# Substitutions in a minibinder against a DUF4296 protein

The binder covered a broad, mostly helical surface of a DUF4296 domain-containing protein from a Lentimicrobiaceae bacterium, where aliphatic and aromatic patches lay among polar and charged side chains. All structures and binding effects described here, however plausible, were computed and not measured.

Target sequence: MEIKRLKILALTVLLFLMSCDNNSKEKTTVPSVVLTEKQMVDIITDVQIIEQAINYRRGKNIKITNLKTKGFDAVFDHYGITDSIFLENLDYYNSNPVLMKSIMDSVNVYFKSMKNTEEMK

Starting binder sequence: SFYYEEFDEDERRAIIRYLANNNYVETQTFRVVFFLIRARRRGDDDDDDDDERLERLARRRFRRFLRWMAEEEAKRRRRRQ

Here is the predicted structure of the unmutated complex.
């Protein structure tokens, strides 16, 4: 009796441990169009430039409505994607924190390189 | 990279300096999601109250990544001590 219960409990715990790894709260769905890490770096770079341009202009009381709607569309059109495709890929890479951090570190390297170029003038 | 045509040299320089000096990955990640959600709303209105709500939603969506980043920062601090 007890040996059967212990075997069932051990098997249940083992299955539960395997299921816990698979039962993440966040989706791990493969995007319909898969973007490479390089593409993600390039797109995120340009999206962040648009975002900061909005913040810069807001701080100077310049109207930002056109930039908010057309700026992001221009970025996605340039890369031949939609905002939905980009969001799917962002969710996918975010489910693997090591990859997501690698992408964002590469974005930071780009901005630091651009800053250094400007300061050498 | 792609630049928006309306940027003058002073604006471009200010943008790049800010982005280079503010390397909080978690902030950059949710800002991107936040702006994509705003862009899809197609508002002529600039509603700052919606921005705060969208920011909270973006942070919730990326909670696993943000938690992982906080844990890695804590590990790095212990290794220095």
């Amino acid at each position: 009796m007890e040996i059967k219960r212990l075997k069932i409990l051990a098997l249940t715990v083992l299955l539960f441990l395997m299921s816990c790894d698979n039962n993440s709260k966040e989706k791990t769905t493969v995007p319909s169009v898969v973007l490479t890490e390089k593409q993600m770096v390039d797109i995120i770079t340009d999206v962040q430039i648009i975002e900061q341009a909005i913040n810069y202009r807001r701080g100077k009381n310049i109207k930002i409505t056109n930039l908010k709607t057309k700026g992001f569309d221009a970025v996605f059109d340039h890369y031949g994607i939609t905002d939905s495709i980009f969001l799917e890929n962002l969710d996918y890479y975010n489910s693997n924190p090591v990859l997501m951090k690698s992408i964002m570190d590469s974005v930071n390297v780009y901005f630091k390189s651009m800053k250094n170029t400007e300061e050498m003038k | 990279s792609f630049y928006y045509e309306e940027f003058d040299e002073d604006e471009r320089r200010a943008i790049i300096r800010y982005l280079a000096n503010n390397n909080y990955v978690e902030t950059q990640t949710f800002r991107v999601v936040f702006f994509l959600i705003r862009a899809r709303r197609r508002g002529d209105d600039d509603d700052d109250d919606d921005d705060e709500r969208l920011e909270r939603l973006a942070r919730r969506r990326f909670r696993r990544f943000l938690r992982w980043m906080a844990e890695e920062e804590a590990k790095r601090r212990r290794r220095r001590q």

The 81-residue binder met this surface with an N-terminal loop and three helices. Each step made several substitutions in the current lead, initially the starting design, and was compared with it. Substitutions always refer to the binder.

## The helical faces

Step 1 combined E11W and R64S. Binder E11, in helix 1, had lain against target Y56 and formed a salt bridge with R57, while R64, in helix 3, hydrogen-bonded to the target backbone at S95. Here the pair sharply lowered predicted binding. The tryptophan kept only Y56, and the serine grazed target N94 and P97. Either the added bulk or the lost arginine could have been responsible.

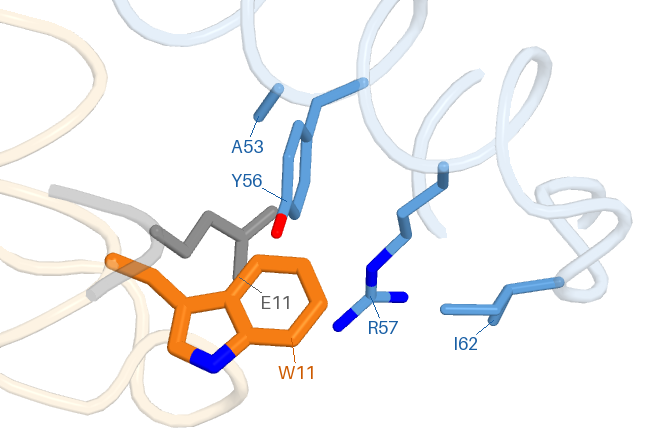
E11W near target Y56 and R57, with the old side chain gray, the new one orange and target residues blue. Here and below, any dashes link polar atoms that lie close in one sampled model; the text counts only contacts that most of the models share.

Step 2 introduced Y18T, Q28N, D51V and L57H. Binder Y18 had touched target Q52, and Q28, in helix 2, target Q48 and M104; positions 51 and 57, in helix 3, made no lasting contact. With these swapped in, the design was predicted to bind more strongly and became the current lead. It settled slightly differently, with T18 still on target Q52 and V51 still free. Binder N28 and T29 now hydrogen-bonded to target Q48, and H57 to target D91. These polar pairings may have helped, although no substitution was isolated.

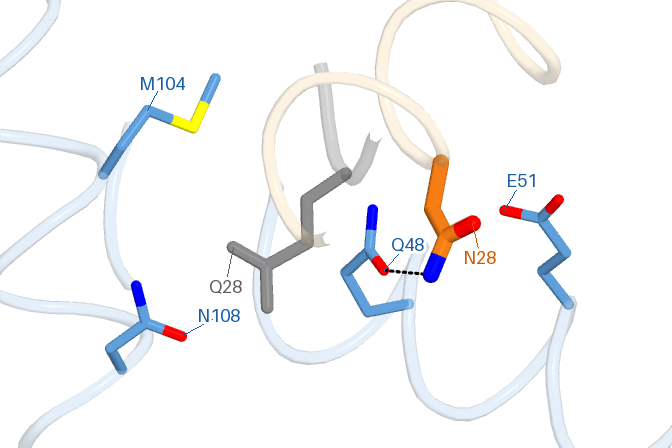
Q28N near target Q48, E51 and M104.

Step 3 made E6R in the N-terminal loop and I15F, I16A and A20F in helix 1. Binder E6 had brushed target R57, I15 had contacted target I49, Q52 and A53, I16 target M114 and K115, and A20 target F111, K112 and K115. The substitutions severely compromised predicted affinity. No reliable placement emerged, perhaps because the phenylalanines overfilled a close-fitting face.

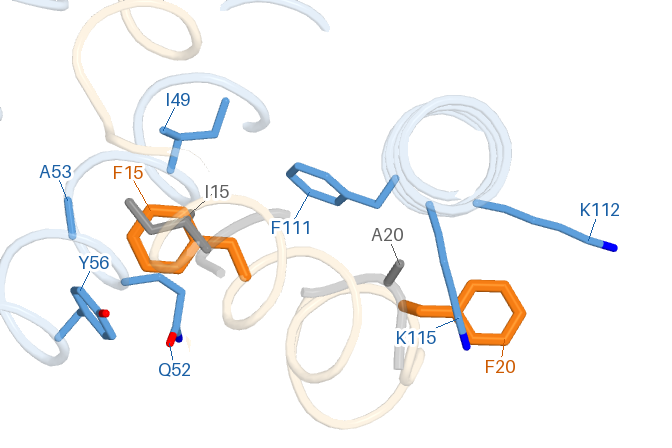
I15F and A20F near target I49, A53, F111 and K115.

Step 4 paired N22L with R61H. Binder N22, in a loop, had skimmed target N108; R61, in helix 3, had formed salt bridges with target E26 and D91 and contacted N94 and S95. Here modelled binding fell steeply. The binder moved, and L22 remained marginal. H61 stayed beside target N94 and S95 without the salt bridges, plausibly because histidine is shorter and largely uncharged.

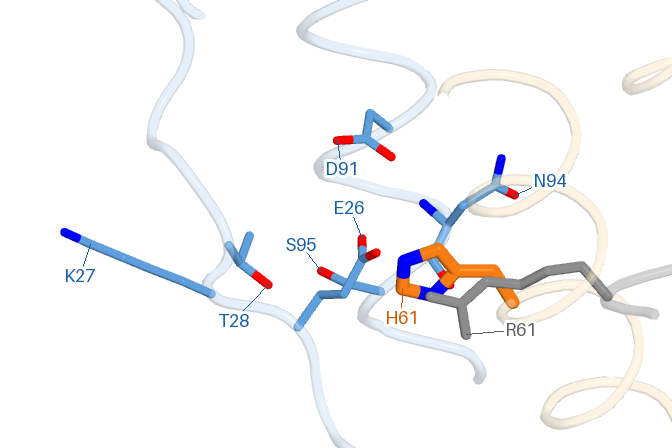
R61H near target E26, D91, N94 and S95.

## Contacts from target Y56 to the M104 region

Step 5 comprised F2N, E11D, I16L and E26I. Binder F2 had rested on target A74 and V75, E11 on Y56 and R57, I16 on M114 and K115, and binder E26 on target M104. With these in place, the design was expected to bind much like the current lead, which was retained. D11 traded the salt bridge for a hydrogen bond to target Y56, L16 touched target I49 and M114, and I26 kept M104. N2 disengaged, but binder Y3 reached target D46, V75 and H78, possibly compensating.

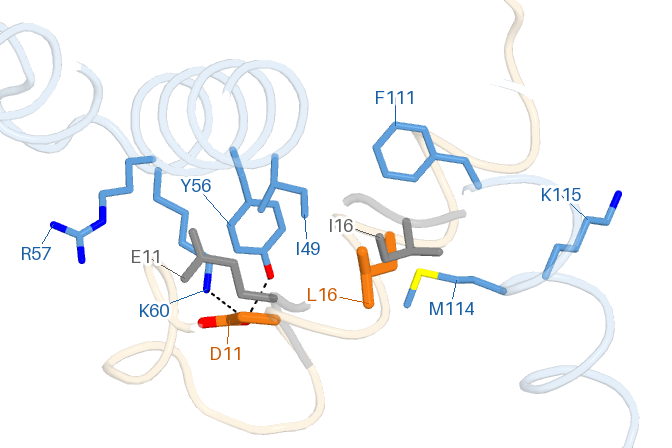
I16L and E11D near target I49, Y56, R57 and M114.

Step 6 combined E11D, again at target Y56 and R57, with V25L. Binder V25, in helix 2, had contacted target M104, V107 and N108, its backbone hydrogen-bonded to Q48. The substitutions spared predicted affinity, and the lead stood. L25 kept that bond and lay against target Q48, N108 and F111, while D11 again bonded to Y56. The R57 salt bridge thus seemed dispensable, and a larger aliphatic residue acceptable at 25.

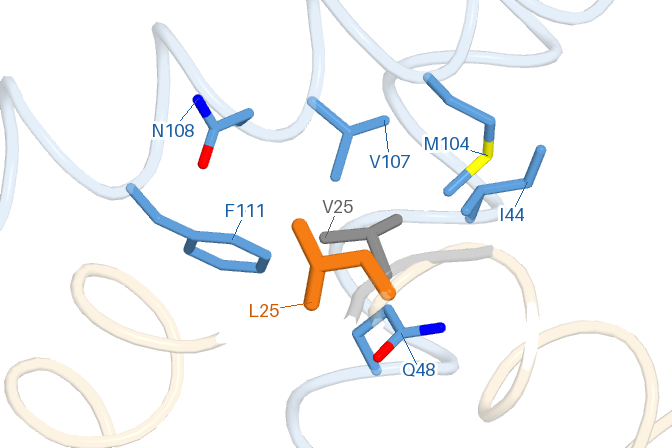
V25L near target Q48, M104, N108 and F111.

Step 7 made F35I and F65Y. Binder F35, in helix 2, had leaned on target K68 and F72, and F65, in helix 3, on target P97, M100 and K101. Here computed binding held steady, and neither was adopted. I35 only grazed target F72, which binder L36 now touched. Y65 preserved the ring's contacts and added a hydrogen bond to the backbone of target K101, so small losses and gains may have cancelled.

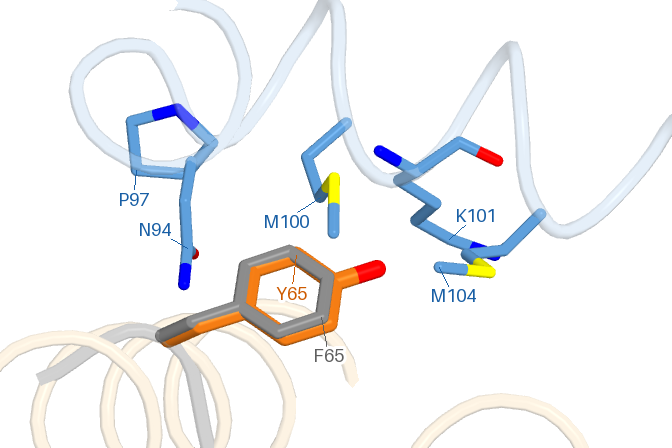
F65Y near target P97, M100 and K101.

Step 8 introduced E11I, I16V, L19E and V25F. Binder E11 had faced target Y56 and R57, I16 M114 and K115, and V25 the M104 patch; L19 had nestled among target Q48, I49, Q52 and F111. With these swapped in, the design was predicted to bind far more weakly. It could not be placed with confidence. A charge beside target I49 and F111, or a rigid ring at 25, could have disrupted the fit.

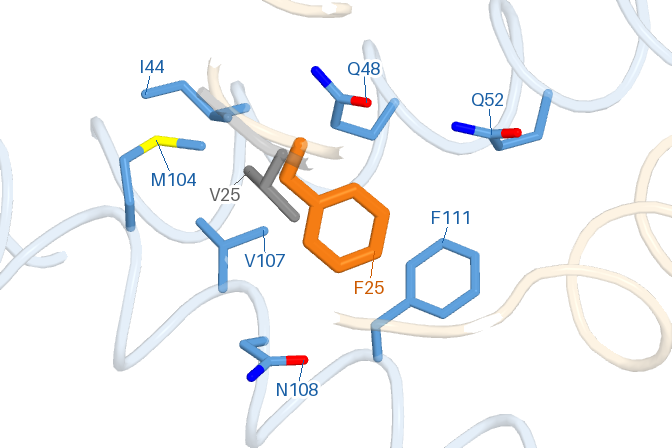
V25F near target Q48, M104, V107 and F111.

## The N-terminal loop and flanking helices

Step 9 paired Y3F with E11A. Binder Y3 had lacked a persistent contact, whereas E11 engaged target Y56 and R57. The substitutions left predicted affinity about the same and were not kept. F3 settled against target D46, I49, I50 and V75, a mostly nonpolar patch suited to its ring. A11 touched only Y56, again suggesting that the salt bridge was optional.

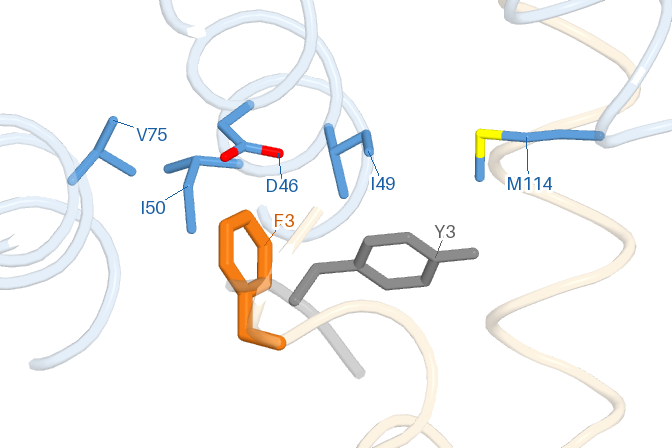
Y3F near target D46, I49, I50 and V75.

Step 10 comprised V25G, T27I, R40L and R64E. Binder V25 had covered target M104, V107 and N108, R40 had hydrogen-bonded to target S84, R64 had brushed target E26, and T27 was free. Here predicted binding dropped greatly. G25 retained only its backbone bond to target Q48, L40 touched target D83, and I27 and E64 were unengaged. Binder R61 also lost its salt bridge to target D91. Uncovering the nonpolar patch probably contributed.

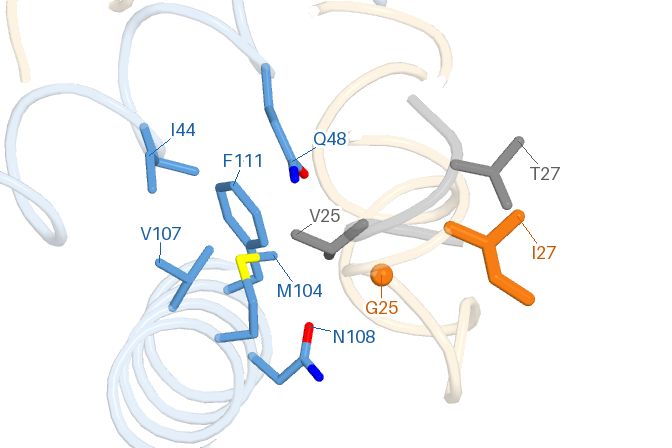
V25G and T27I near target Q48, M104, V107 and N108.

Step 11 made E11N and E26D, at binder positions that had touched target Y56 and R57, and target M104, respectively. With both in place, the design was expected to be a much weaker binder. It adopted a different orientation, with N11 on target Y56 and D26 detached. Since position 11 had accepted aspartate and alanine, suspicion fell on D26, which is short and favors helices less, but the contacts did not settle this.

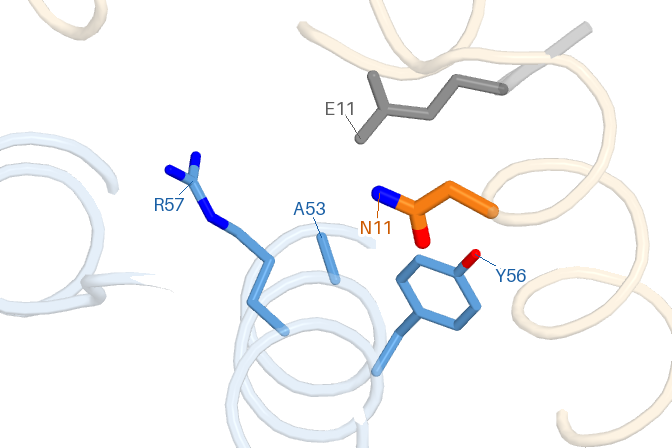
E11N near target A53, Y56 and R57.

Step 12 combined F2L and R61H. Binder F2 had lain on target A74 and V75, and R61 had bridged target E26 and D91. The substitutions heavily compromised modelled affinity. L2 touched target H78 instead, and H61 merely skimmed target N94. The parallel with step 4 implicated the loss of arginine, although R61H was never made alone.

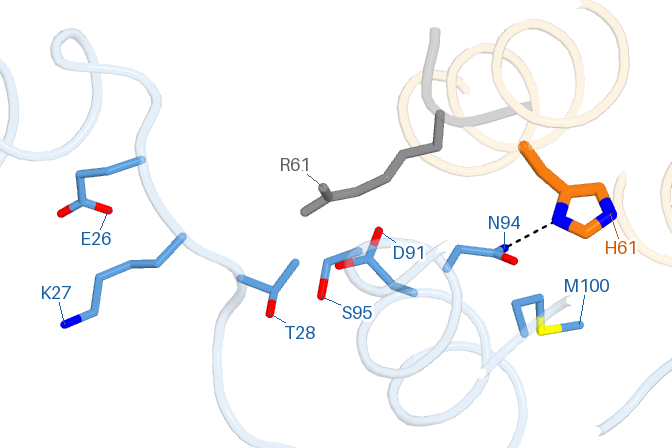
R61H near target E26, D91 and N94.

## Contacts around target Q48, M114 and L87

Step 13 introduced I16L and T29G. Binder I16 had contacted target M114 and K115, while T29 hydrogen-bonded to target Q48 and touched L90 and M104. Here the pair lowered predicted binding. L16 kept its partners and added target E118, but G29 scarcely reached Q48 or M104, and binder N28 also lost its bond to Q48. As I16L had been tolerated in step 5, glycine was the likelier cause, removing a side chain and perhaps loosening helix 2.

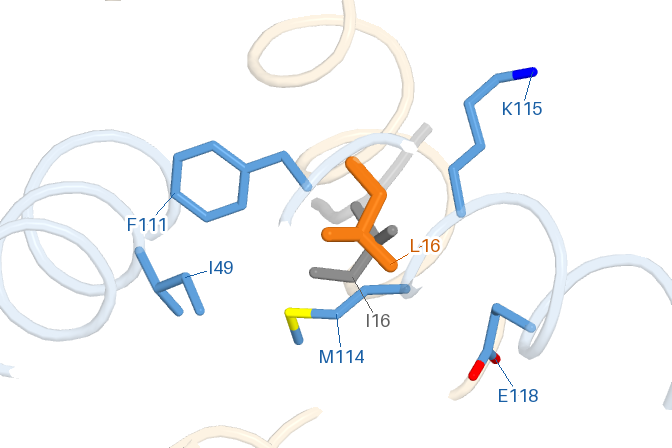
I16L near target M114, K115 and E118.

Step 14 made I16K, A20S, R61E and F65V. Binder I16 and A20 had covered the stretch from target F111 to K115, R61 had paired with target E26 and D91, and F65 had rested on target P97, M100 and K101. With these swapped in, the design was computed to bind far more weakly. It was displaced, with K16 on target M114 and E118, S20 on K115 alone, E61 detached and V65 grazing N94. Reversing the charge beside acidic residues and removing the ring probably undermined helix 3's hold.

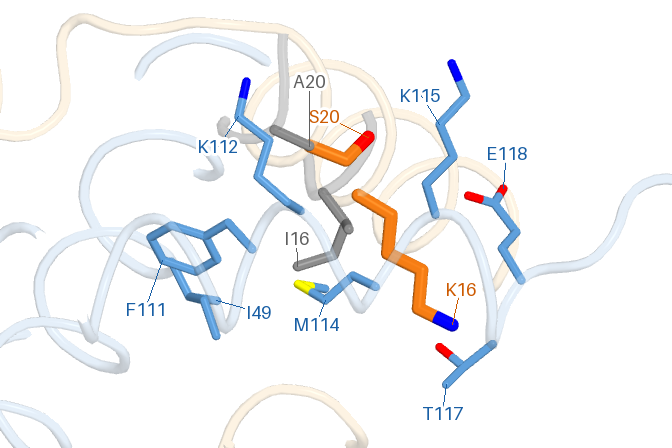
I16K and A20S near target F111, M114, K115 and E118.

Step 15 comprised E26R, L36P, R40K and H57T. Binder E26 had touched target M104, and L36 target F76, D83, F86 and L87; R40 and H57 had hydrogen-bonded to target S84 and D91, respectively. The substitutions greatly reduced predicted affinity. The binder moved, R26 and K40 disengaged, P36 only brushed target F72, and T57 touched D91 without the bond. Proline likely both vacated a hydrophobic patch and distorted helix 2.

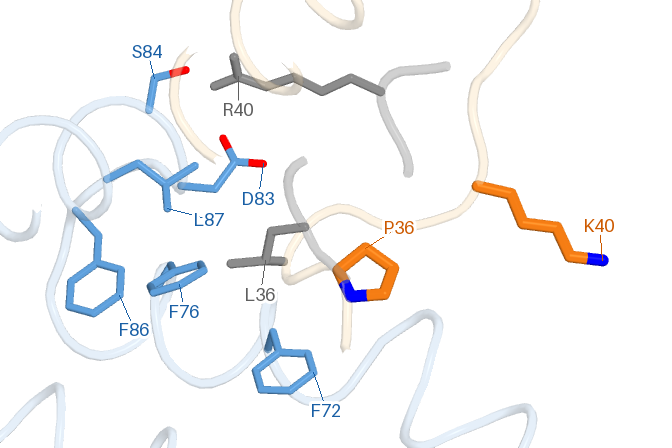
L36P and R40K near target F76, S84, F86 and L87.

## Helix 1 and the adjoining loop

Step 16 paired I15A with A58T. Binder I15 had contacted target I49, Q52 and A53, while A58, in helix 3, had no stable partner. Here the pair raised predicted binding, and the design became the current lead. A15 kept target Q52 and A53, and T58 grazed N94. In the loop, binder Y4 gained target G71 and A74, and E6 gained L67. The smaller, helix-favoring alanine may have eased the fit, although its effect was not separated from that of T58.

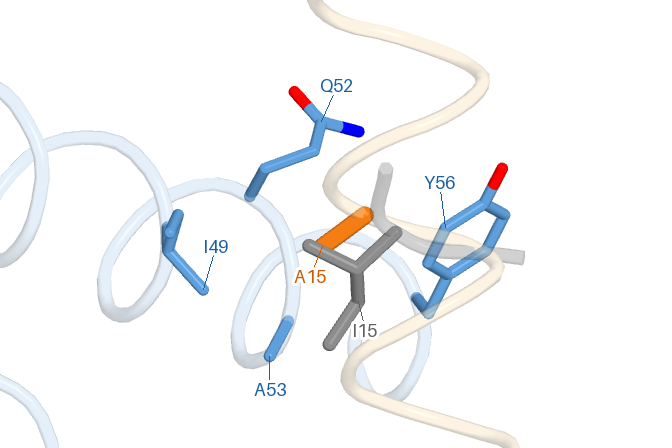
I15A near target I49, Q52 and A53.

Step 17 combined F2R and L19P. Binder F2 now spanned target D46, I50, A74, V75 and H78, and L19 sat among target Q48, I49, Q52 and F111. With these in place, the design was predicted to be a far weaker binder. Both new residues lost contact as the binder shifted, and Y3 took over part of the F2 site. Because a similar takeover in step 5 had carried no evident cost, proline in helix 1 was the stronger suspect.

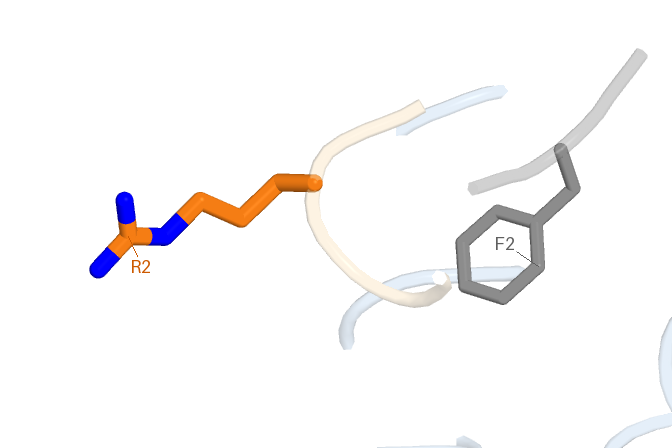
F2R, with the old binder laid onto the new pose and no target residue close enough to be drawn.

## The whole interface

The best design came from step 16 and carried I15A, Y18T, Q28N, D51V, L57H and A58T. It was predicted to bind far better than the starting design, with a confidently modelled interface.

Final binder sequence: SFYYEEFDEDERRAAIRTLANNNYVETNTFRVVFFLIRARRRGDDDDDDDVERLERHTRRRFRRFLRWMAEEEAKRRRRRQ

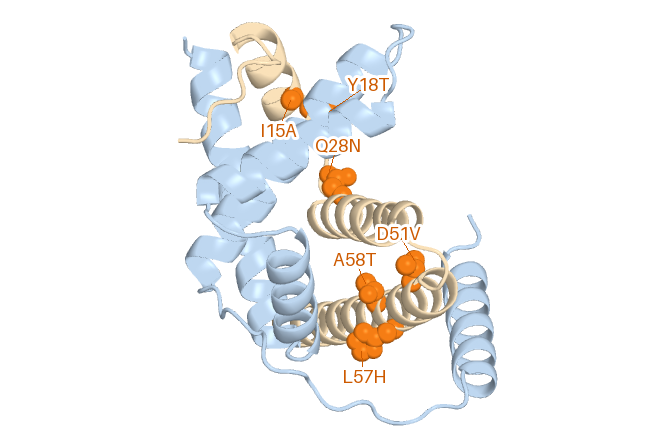
The final complex, with the target pale blue, the binder pale orange and side chains differing from the start as orange spheres.

Since substitutions always came in groups, preferences at single positions remained inferences. The predictions favored nonpolar anchors: leucine at binder 19 against target I49 and F111, valine or leucine at 25 near target N108, leucine at 36 against target F76, F86 and L87, and an aromatic ring at 65 over target P97 and M100. Loop aromatics covered target I50 and V75, and a small residue suited binder position 15.

Among polar contacts, the predictions favored arginine at binder 61 and histidine at 57 facing target D91, and threonine at 29 bonded to target Q48. The salt bridge from binder 11 to target R57 appeared optional. They disfavored designs with proline or glycine at helical contacts, large rings at 11, 15, 20 or 25, an acid at 19, or loss of the positive charge at 61.